Nanobody designs against immunity protein 10 from Nesterenkonia

The target was immunity protein 10 of a polymorphic toxin system from Nesterenkonia, possibly a single domain of it.

Target sequence: MEALFSRHYVEWGDYEEVDDEVSRFFVVMGNFDCHGLQYRVEETQDEVAVAVITGTREGVNECTEEAVLGAIDVELENPVGVRDVVDLSQRL

Starting nanobody, numbered sequentially along the chain: QVQLQESGGGLVQPGGSLRLSCAASGTIFSKNVMGWYRQAPGKERELVASIFSNGNIYYAESVEGRFTISRDNVKNTLYLQMNSLKPEDTAMYYCRDERTESWGQGTQVTVSS

Predicted complex (target, then binder):
Amino acid sequence: MEALFSRHYVEWGDYEEVDDEVSRFFVVMGNFDCHGLQYRVEETQDEVAVAVITGTREGVNECTEEAVLGAIDVELENPVGVRDVVDLSQRL
Amino acid sequence: QVQLQESGGGLVQPGGSLRLSCAASGTIFSKNVMGWYRQAPGKERELVASIFSNGNIYYAESVEGRFTISRDNVKNTLYLQMNSLKPEDTAMYYCRDERTESWGQGTQVTVSS
Repeated sequence: MEALFSRHYVEWGDYEEVDDEVSRFFVVMGNFDCHGLQYRVEETQDEVAVAVITGTREGVNECTEEAVLGAIDVELENPVGVRDVVDLSQRL
Repeated sequence: QVQLQESGGGLVQPGGSLRLSCAASGTIFSKNVMGWYRQAPGKERELVASIFSNGNIYYAESVEGRFTISRDNVKNTLYLQMNSLKPEDTAMYYCRDERTESWGQGTQVTVSS
């Protein structure tokens, strides 16, 4: 796993199901040379709760302020199905 | 393979308007997350606006209130209406399909008196 520094939660904007075991979440983040993404997921019978984390990559001294739309693939234990997909960061 | 073709760029005076188009093929357009980016000389490519599959829209602060992103799922076309253009909007504009990470070739917008 890549180390990230100055980590914090960011709200994701949308998601799509890639397959039964993976859903892709989209966030506005800083440029990819400088920033990375991590996630937390909690699944219940009723919800898939996902928090996206962004931070600065190791060894980067300066970051330009340009934004990009990033994506992170989240591994799920079960298909999303009829469950609600919610932003876990709003509960932390 | 997704293919994206931008058009509608050109030379315009400050305060003018342009409408950019991005024709898409090889994708299910209505379910995609799409974005407009721009790159001015000597700068990194930056996100200008995004439209999500759920209908949510993001605008960079520098363009909010002046630019409008939209799409036509019948024509598989993404649009960027740019009003009240400023010299600092001068850049090559690119559309991107965020799901496939595909880029168009770009269309130049130049705002100059």

Nothing here rests on a binding measurement, and every structure and outcome is a computed prediction.

1. The first design carried F52H in the nanobody's CDR2, and computed binding fell sharply. Phe52 had rested against the target's Gly13, Asp14 and Leu69, but with histidine no reliable binding pose emerged. Glycine leaves the backbone exposed, and that flat surface beside a leucine probably suited a nonpolar ring better than a smaller, polar one. The starting design remained the parent sequence.

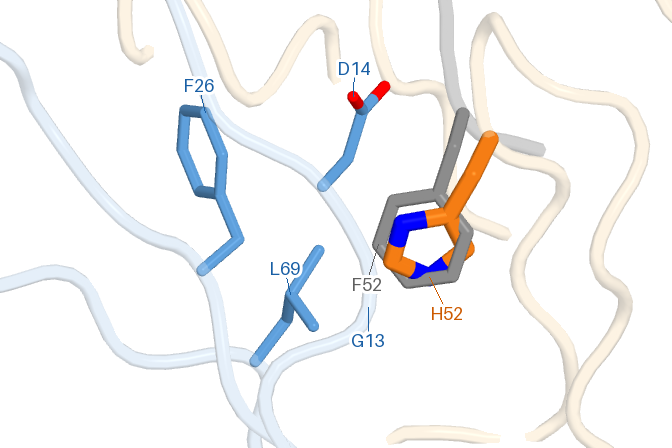
F52H near Gly13, Asp14, Phe26 and Leu69, with the old side chain gray, the new one orange and the target's residues blue. The close-ups each come from a single predicted structure, whose polar contacts are dashed; the text follows the consensus of the predictions, so the two can differ.

2. F52H/S53Y in CDR2, together with R96L in CDR3, was predicted to bind far worse and was dropped. Ser53 had hydrogen-bonded to the target's Asp14, while Arg96 only grazed its Phe32 and Leu69. The mutant could not be placed with confidence. F52H had done that alone, so little could be learned about its companions.

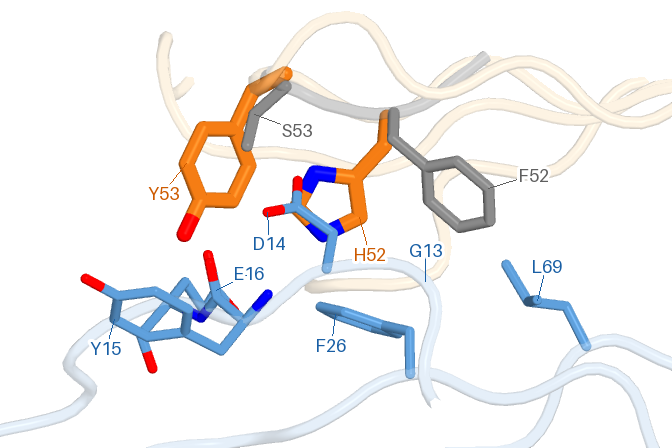
F52H/S53Y laid onto the earlier pose, near target Gly13, Asp14, Tyr15 and Phe26.

3. Three CDR2 mutations, F52L/N56E/Y58F, were predicted to destabilize the complex severely, and none was kept. In the parent sequence, Asn56 had brushed the target's Gly13 and Tyr58 had leaned on its Val28. The new pose was too uncertain to interpret. Losing the flat ring at 52 or adding a negative charge near an acidic stretch of the target could each have contributed.

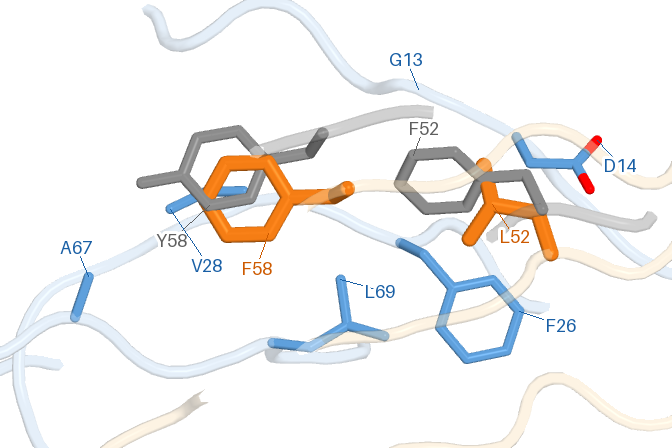
F52L/Y58F with target Gly13, Asp14, Phe26, Val28 and Leu69.

4. With S50V in CDR2 and E98Y in CDR3, computed binding went up, and this design became the parent sequence. Val50, like the serine, made only glancing contact with the target's Leu69. Glu98 had lain against target Phe26 and Leu69, whereas Tyr98 met only Leu69. Elsewhere, the nanobody's Arg99 left target Glu16, and its Glu44 came near the like-charged target Glu66. Less polar side chains plausibly suited the surroundings of Leu69, but neither mutation could be credited separately.

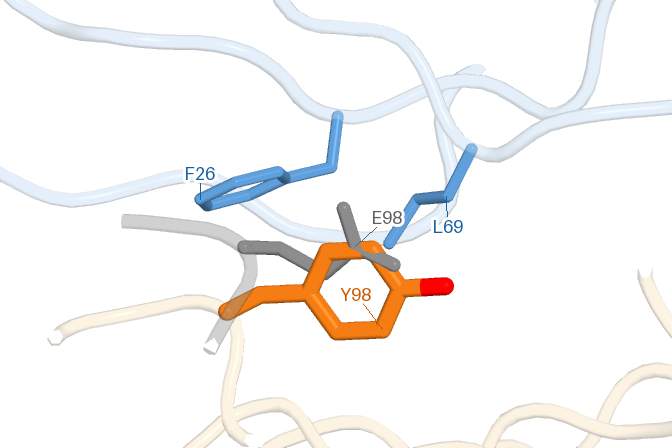
E98Y beside target Phe26 and Leu69.

5. Predicted binding was stronger with Y58L in CDR2, which was carried forward. Tyr58 had reached only Val28 on the target, but the leucine settled against Glu11, Gly13, Val27 and Val28. The nanobody's Phe52 also moved from target Leu69 to Phe26, although its framework Tyr37 lost a hydrogen bond to the Leu69 backbone. A compact, branched side chain seemed to let CDR2 sit closer to these strands than a long, rigid ring had.

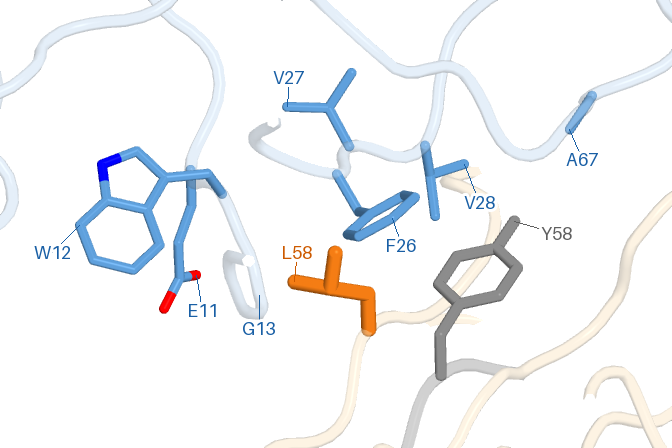
Y58L among target Glu11, Gly13, Val27 and Val28.

6. F52K made predicted binding much weaker and was discarded. The phenylalanine had been covering the target's Gly13, Asp14 and Phe26, and lysine left no dependable pose. A positive charge might look attractive next to Asp14, but a flexible, charged chain was probably a poor replacement for a broad nonpolar face.

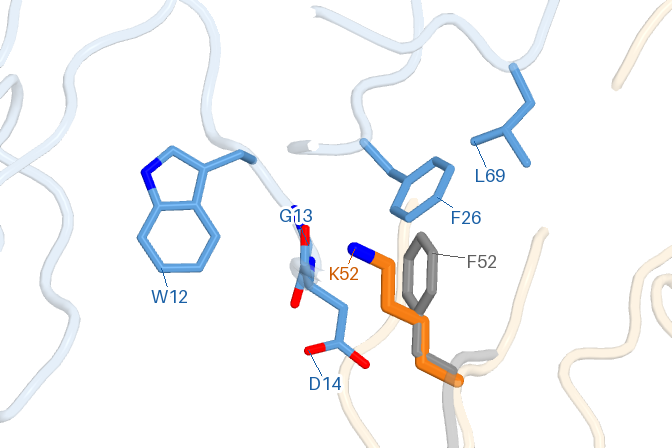
F52K laid onto the earlier pose, near target Gly13, Asp14 and Phe26.

7. Y98A in CDR3 left computed binding about the same, and the parent sequence was retained. Tyr98 had touched the target's Leu69, while alanine made no lasting contact. The ring therefore seemed to add little at this stage. The gain in design 4 may have owed more to removing the glutamate or to Val50.

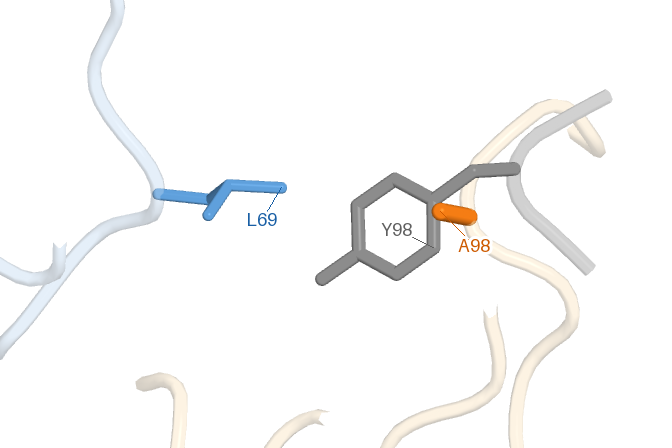
Y98A next to target Leu69.

8. Computed binding dropped steeply with F52D, so Phe52 stayed. Its contacts with target Gly13, Asp14 and Phe26 gave way to an unresolved pose. Aspartate offers little nonpolar surface, and it would probably also be repelled by Asp14.

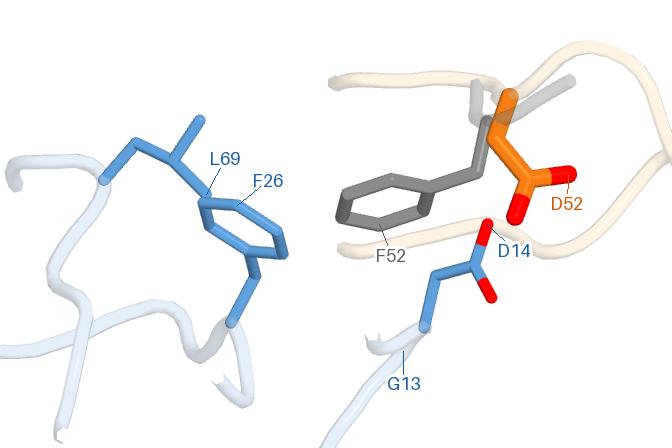
F52D laid onto the earlier pose, near target Gly13, Asp14 and Phe26.

9. The combination V50F/L58Q/Y98N was predicted to bind far worse and was set aside. Val50 had lightly touched the target's Val28 and Leu69, Leu58 had spanned Glu11, Gly13, Val27 and Val28, and Tyr98 had met Leu69. No trustworthy arrangement replaced these contacts. Crowding at 50 and a polar amide against the valines were both plausible causes, though neither was tested alone.

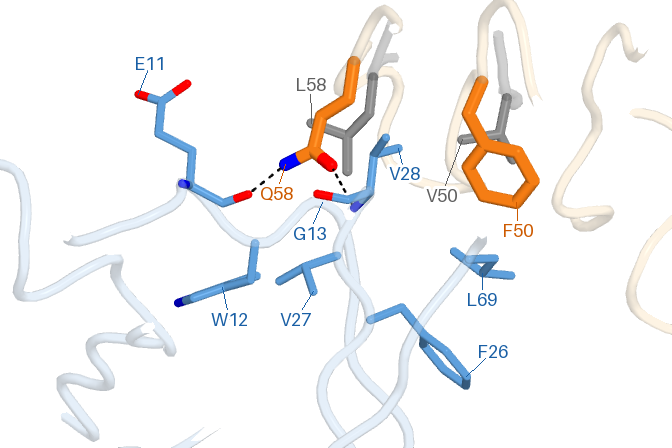
V50F/L58Q with target Glu11, Gly13, Val27, Val28 and Leu69.

10. N56G in CDR2 was predicted to destabilize the complex greatly and was not adopted. By now Asn56 lay against the target's Gly13 and hydrogen-bonded to its backbone, and glycine kept neither interaction. The nanobody shifted, with Phe52 losing target Gly13 and framework Leu47 losing target Val28 and Ala67. New contacts from the nanobody's Val33 and Tyr37 did not compensate. The asparagine had apparently helped hold CDR2 in position, and glycine may also have loosened the loop.

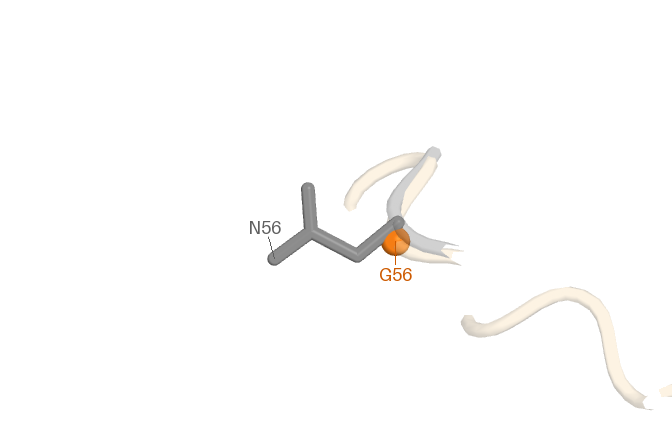
N56G with the old binder laid onto the new pose and no target residue close enough to draw.

11. R99A in CDR3 was predicted to stabilize the complex and entered the parent sequence. Neither the arginine nor the alanine held a persistent contact with the target, so the contacts did not explain the gain.

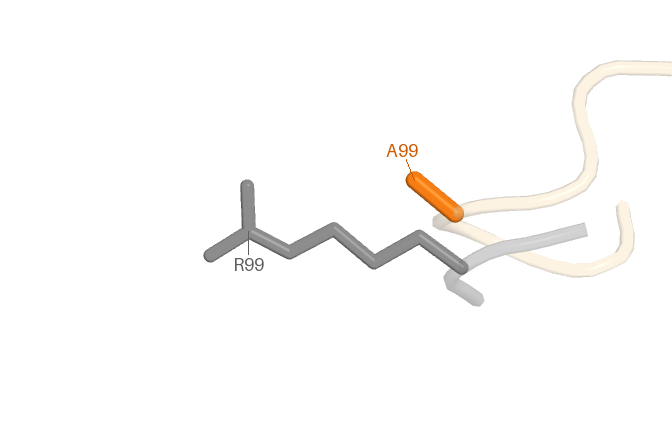
R99A, with no target residue close enough to draw.

12. For F52R, predicted binding was far weaker, and the parent sequence stood. Where phenylalanine had bridged target Gly13, Asp14 and Phe26, arginine yielded no credible pose. Arginine can both stack on rings and pair with aspartate, yet it fared like histidine, lysine and aspartate. This suggested that the site needed a nonpolar surface more than a charge partner.

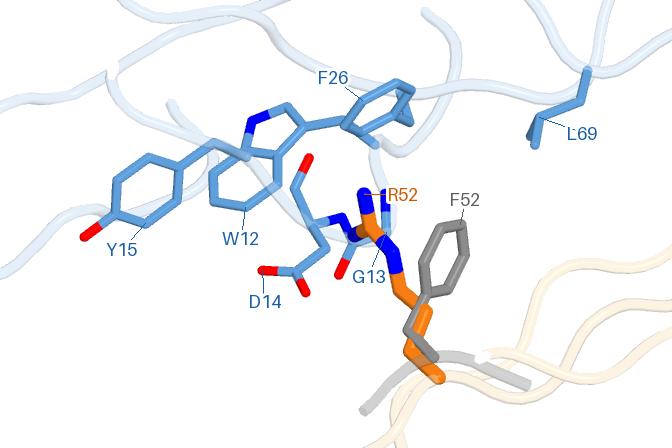
F52R laid onto the earlier pose, near target Gly13, Asp14 and Phe26.

13. The reversion L58Y sent computed binding far down and was rejected. Leu58 had contacted the target's Glu11, Trp12, Gly13, Val27 and Val28, of which tyrosine kept only Val28. The pose moved, and the nanobody's Asn56 lost its close fit against target Gly13. Tyr37 in the framework regained its hydrogen bond to the target's Leu69 backbone, as in design 10, but that bond evidently could not make up for poorer CDR2 packing.

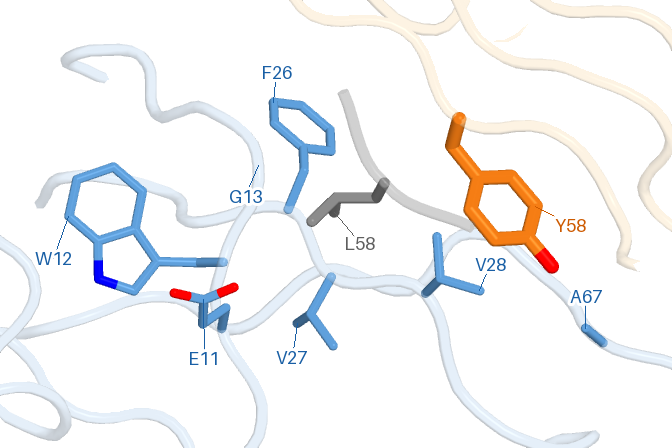
L58Y among target Glu11, Trp12, Gly13, Val27 and Val28.

14. Y59W in CDR2 with Y98V in CDR3 was predicted to bind about as well as the parent sequence, which stayed in place. Tryptophan, like Tyr59, only skimmed the target's Val28, and Val98 preserved the contact with its Leu69. Both positions appeared tolerant, in agreement with the earlier alanine at 98.

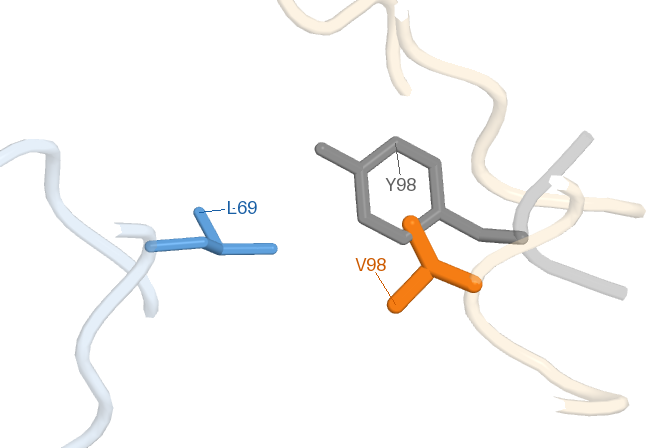
Y98V next to target Leu69.

15. Computed binding rose with V33I/M34L in CDR1 plus T100S in CDR3, giving a new parent sequence. Val33 had lacked a stable contact, whereas the longer isoleucine reached the target's Phe26. The nanobody's Tyr98 now met Phe26 too, while its Leu58 lost target Trp12. Positions 34 and 100 made no regular contact before or after. Fuller nonpolar cover of Phe26 was a reasonable explanation, but the three mutations were not separated.

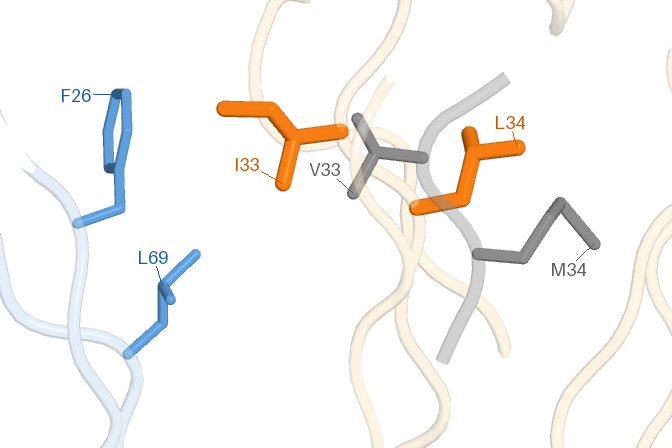
V33I/M34L with target Phe26 and Leu69.

16. F52Y/L58F/Y98L was predicted to bind much worse and went no further. Tyr52 kept the target's Gly13 and Asp14 but exchanged Phe26 for Leu69. Phe58 touched only target Val28, and Leu98 only target Leu69. In the framework, Glu44 and Glu46 lost target Glu66, and Leu47 lost its backbone hydrogen bond to target Ala67. Phe58 had the same narrow contact as Tyr58, hinting that the ring itself fitted poorly, though the other mutations may have shared responsibility.

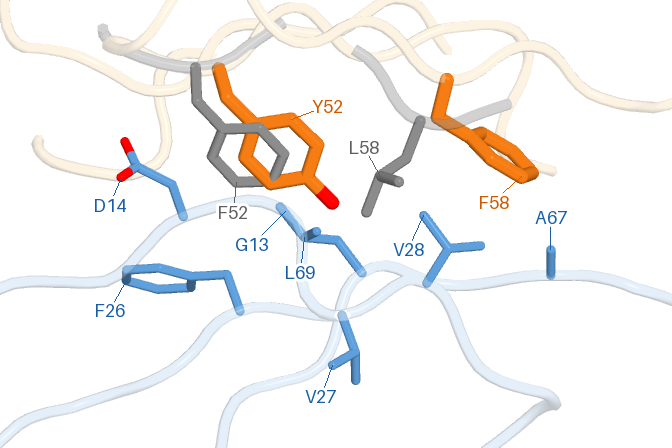
F52Y/L58F with target Gly13, Asp14, Phe26, Val28 and Leu69.

17. Predicted binding was weaker with V50S/Y98L, and neither mutation was retained. Val50 now sat firmly against the target's Leu69, which serine scarcely reached. Leu98 kept Leu69 but gave up the tyrosine's contact with target Phe26. Both changes thinned the nonpolar packing, and either could have caused the loss.

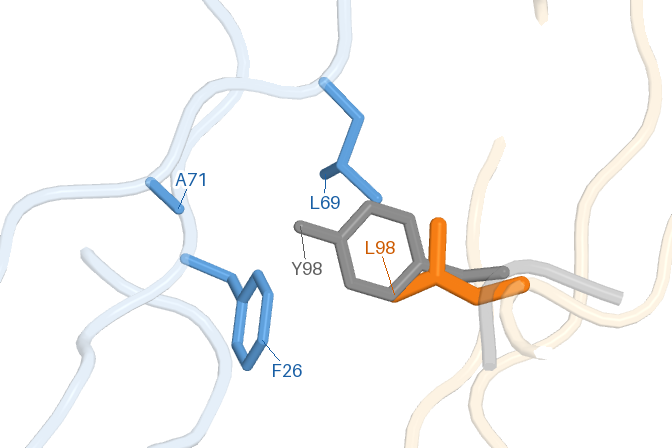
Y98L with target Phe26, Leu69 and Ala71.

18. The double reversion I33V/L58Y lowered computed binding greatly, leaving the parent sequence unchanged. Val33 still reached the target's Phe26, but Tyr58 again held only its Val28, and the nanobody's Asn56 lost its hydrogen bond to target Gly13. Contacts from Tyr37 and Phe52 to target Leu69 returned without rescuing the design. Given design 13, L58Y was the likelier cause.

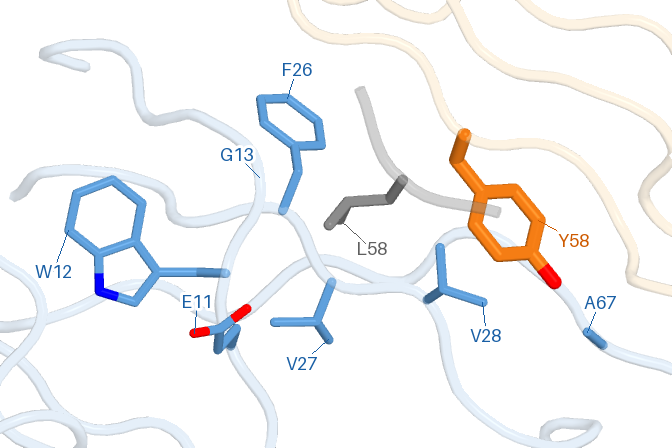
L58Y with target Glu11, Gly13, Val27 and Val28.

19. N54S/L58Y/Y98L was predicted to destabilize the complex markedly and was not kept. In CDR2, Ser54 preserved the asparagine's hydrogen bond to the target's Gly13 backbone but lost its bond and packing with Asp14, although neighboring Ser53 gained a backbone bond there. Tyr58 was reduced to target Val28, and Leu98 to target Leu69. The pose shifted, undoing the same framework contacts as in design 16. With L58Y present, the cost of N54S could not be judged.

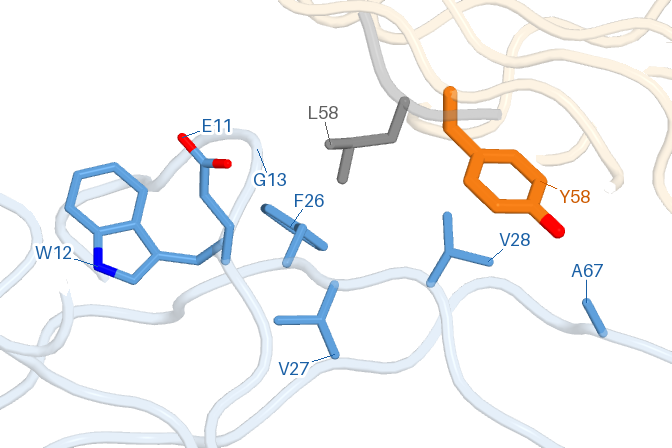
L58Y beside target Glu11, Gly13, Val27 and Val28.

Design 15 was the best overall, carrying V33I/M34L/S50V/Y58L/E98Y/R99A/T100S. It was predicted to bind far better than the starting nanobody, and its interface was modelled with confidence.

Final sequence: QVQLQESGGGLVQPGGSLRLSCAASGTIFSKNILGWYRQAPGKERELVAVIFSNGNILYAESVEGRFTISRDNVKNTLYLQMNSLKPEDTAMYYCRDYASESWGQGTQVTVSS

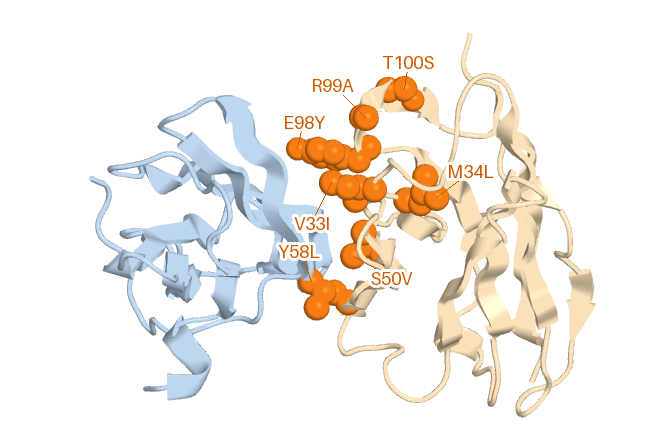
The final complex, with the target pale blue, the nanobody pale orange and side chains that differ from the start as orange spheres.

On this target, the predictions favored an interface led by CDR2. The best-supported choices were the nonpolar ring of Phe52 over target Gly13, Asp14 and Phe26, the compact Leu58 against target Glu11, Gly13, Val27 and Val28, and the amide of Asn56 bonded to the Gly13 backbone. The nanobody's Asn54 added hydrogen bonds to Gly13 and Asp14, though it was never changed alone.

Around the target's Phe26 and Leu69, the predictions leaned toward the largely nonpolar Ile33, Val50 and Tyr98, with less certain individual contributions. Position 98 had also tolerated smaller residues, and alanine was preferred to arginine at 99 for no visible reason. Framework Leu47 lay against target Val28 and Ala67 through Leu69, with a backbone bond to Ala67, while Glu44 and Glu46 touched target Glu66. None of those three was mutated.

The predictions argued most strongly against histidine or a charged residue at 52, glycine at 56 and tyrosine, or probably phenylalanine, at 58.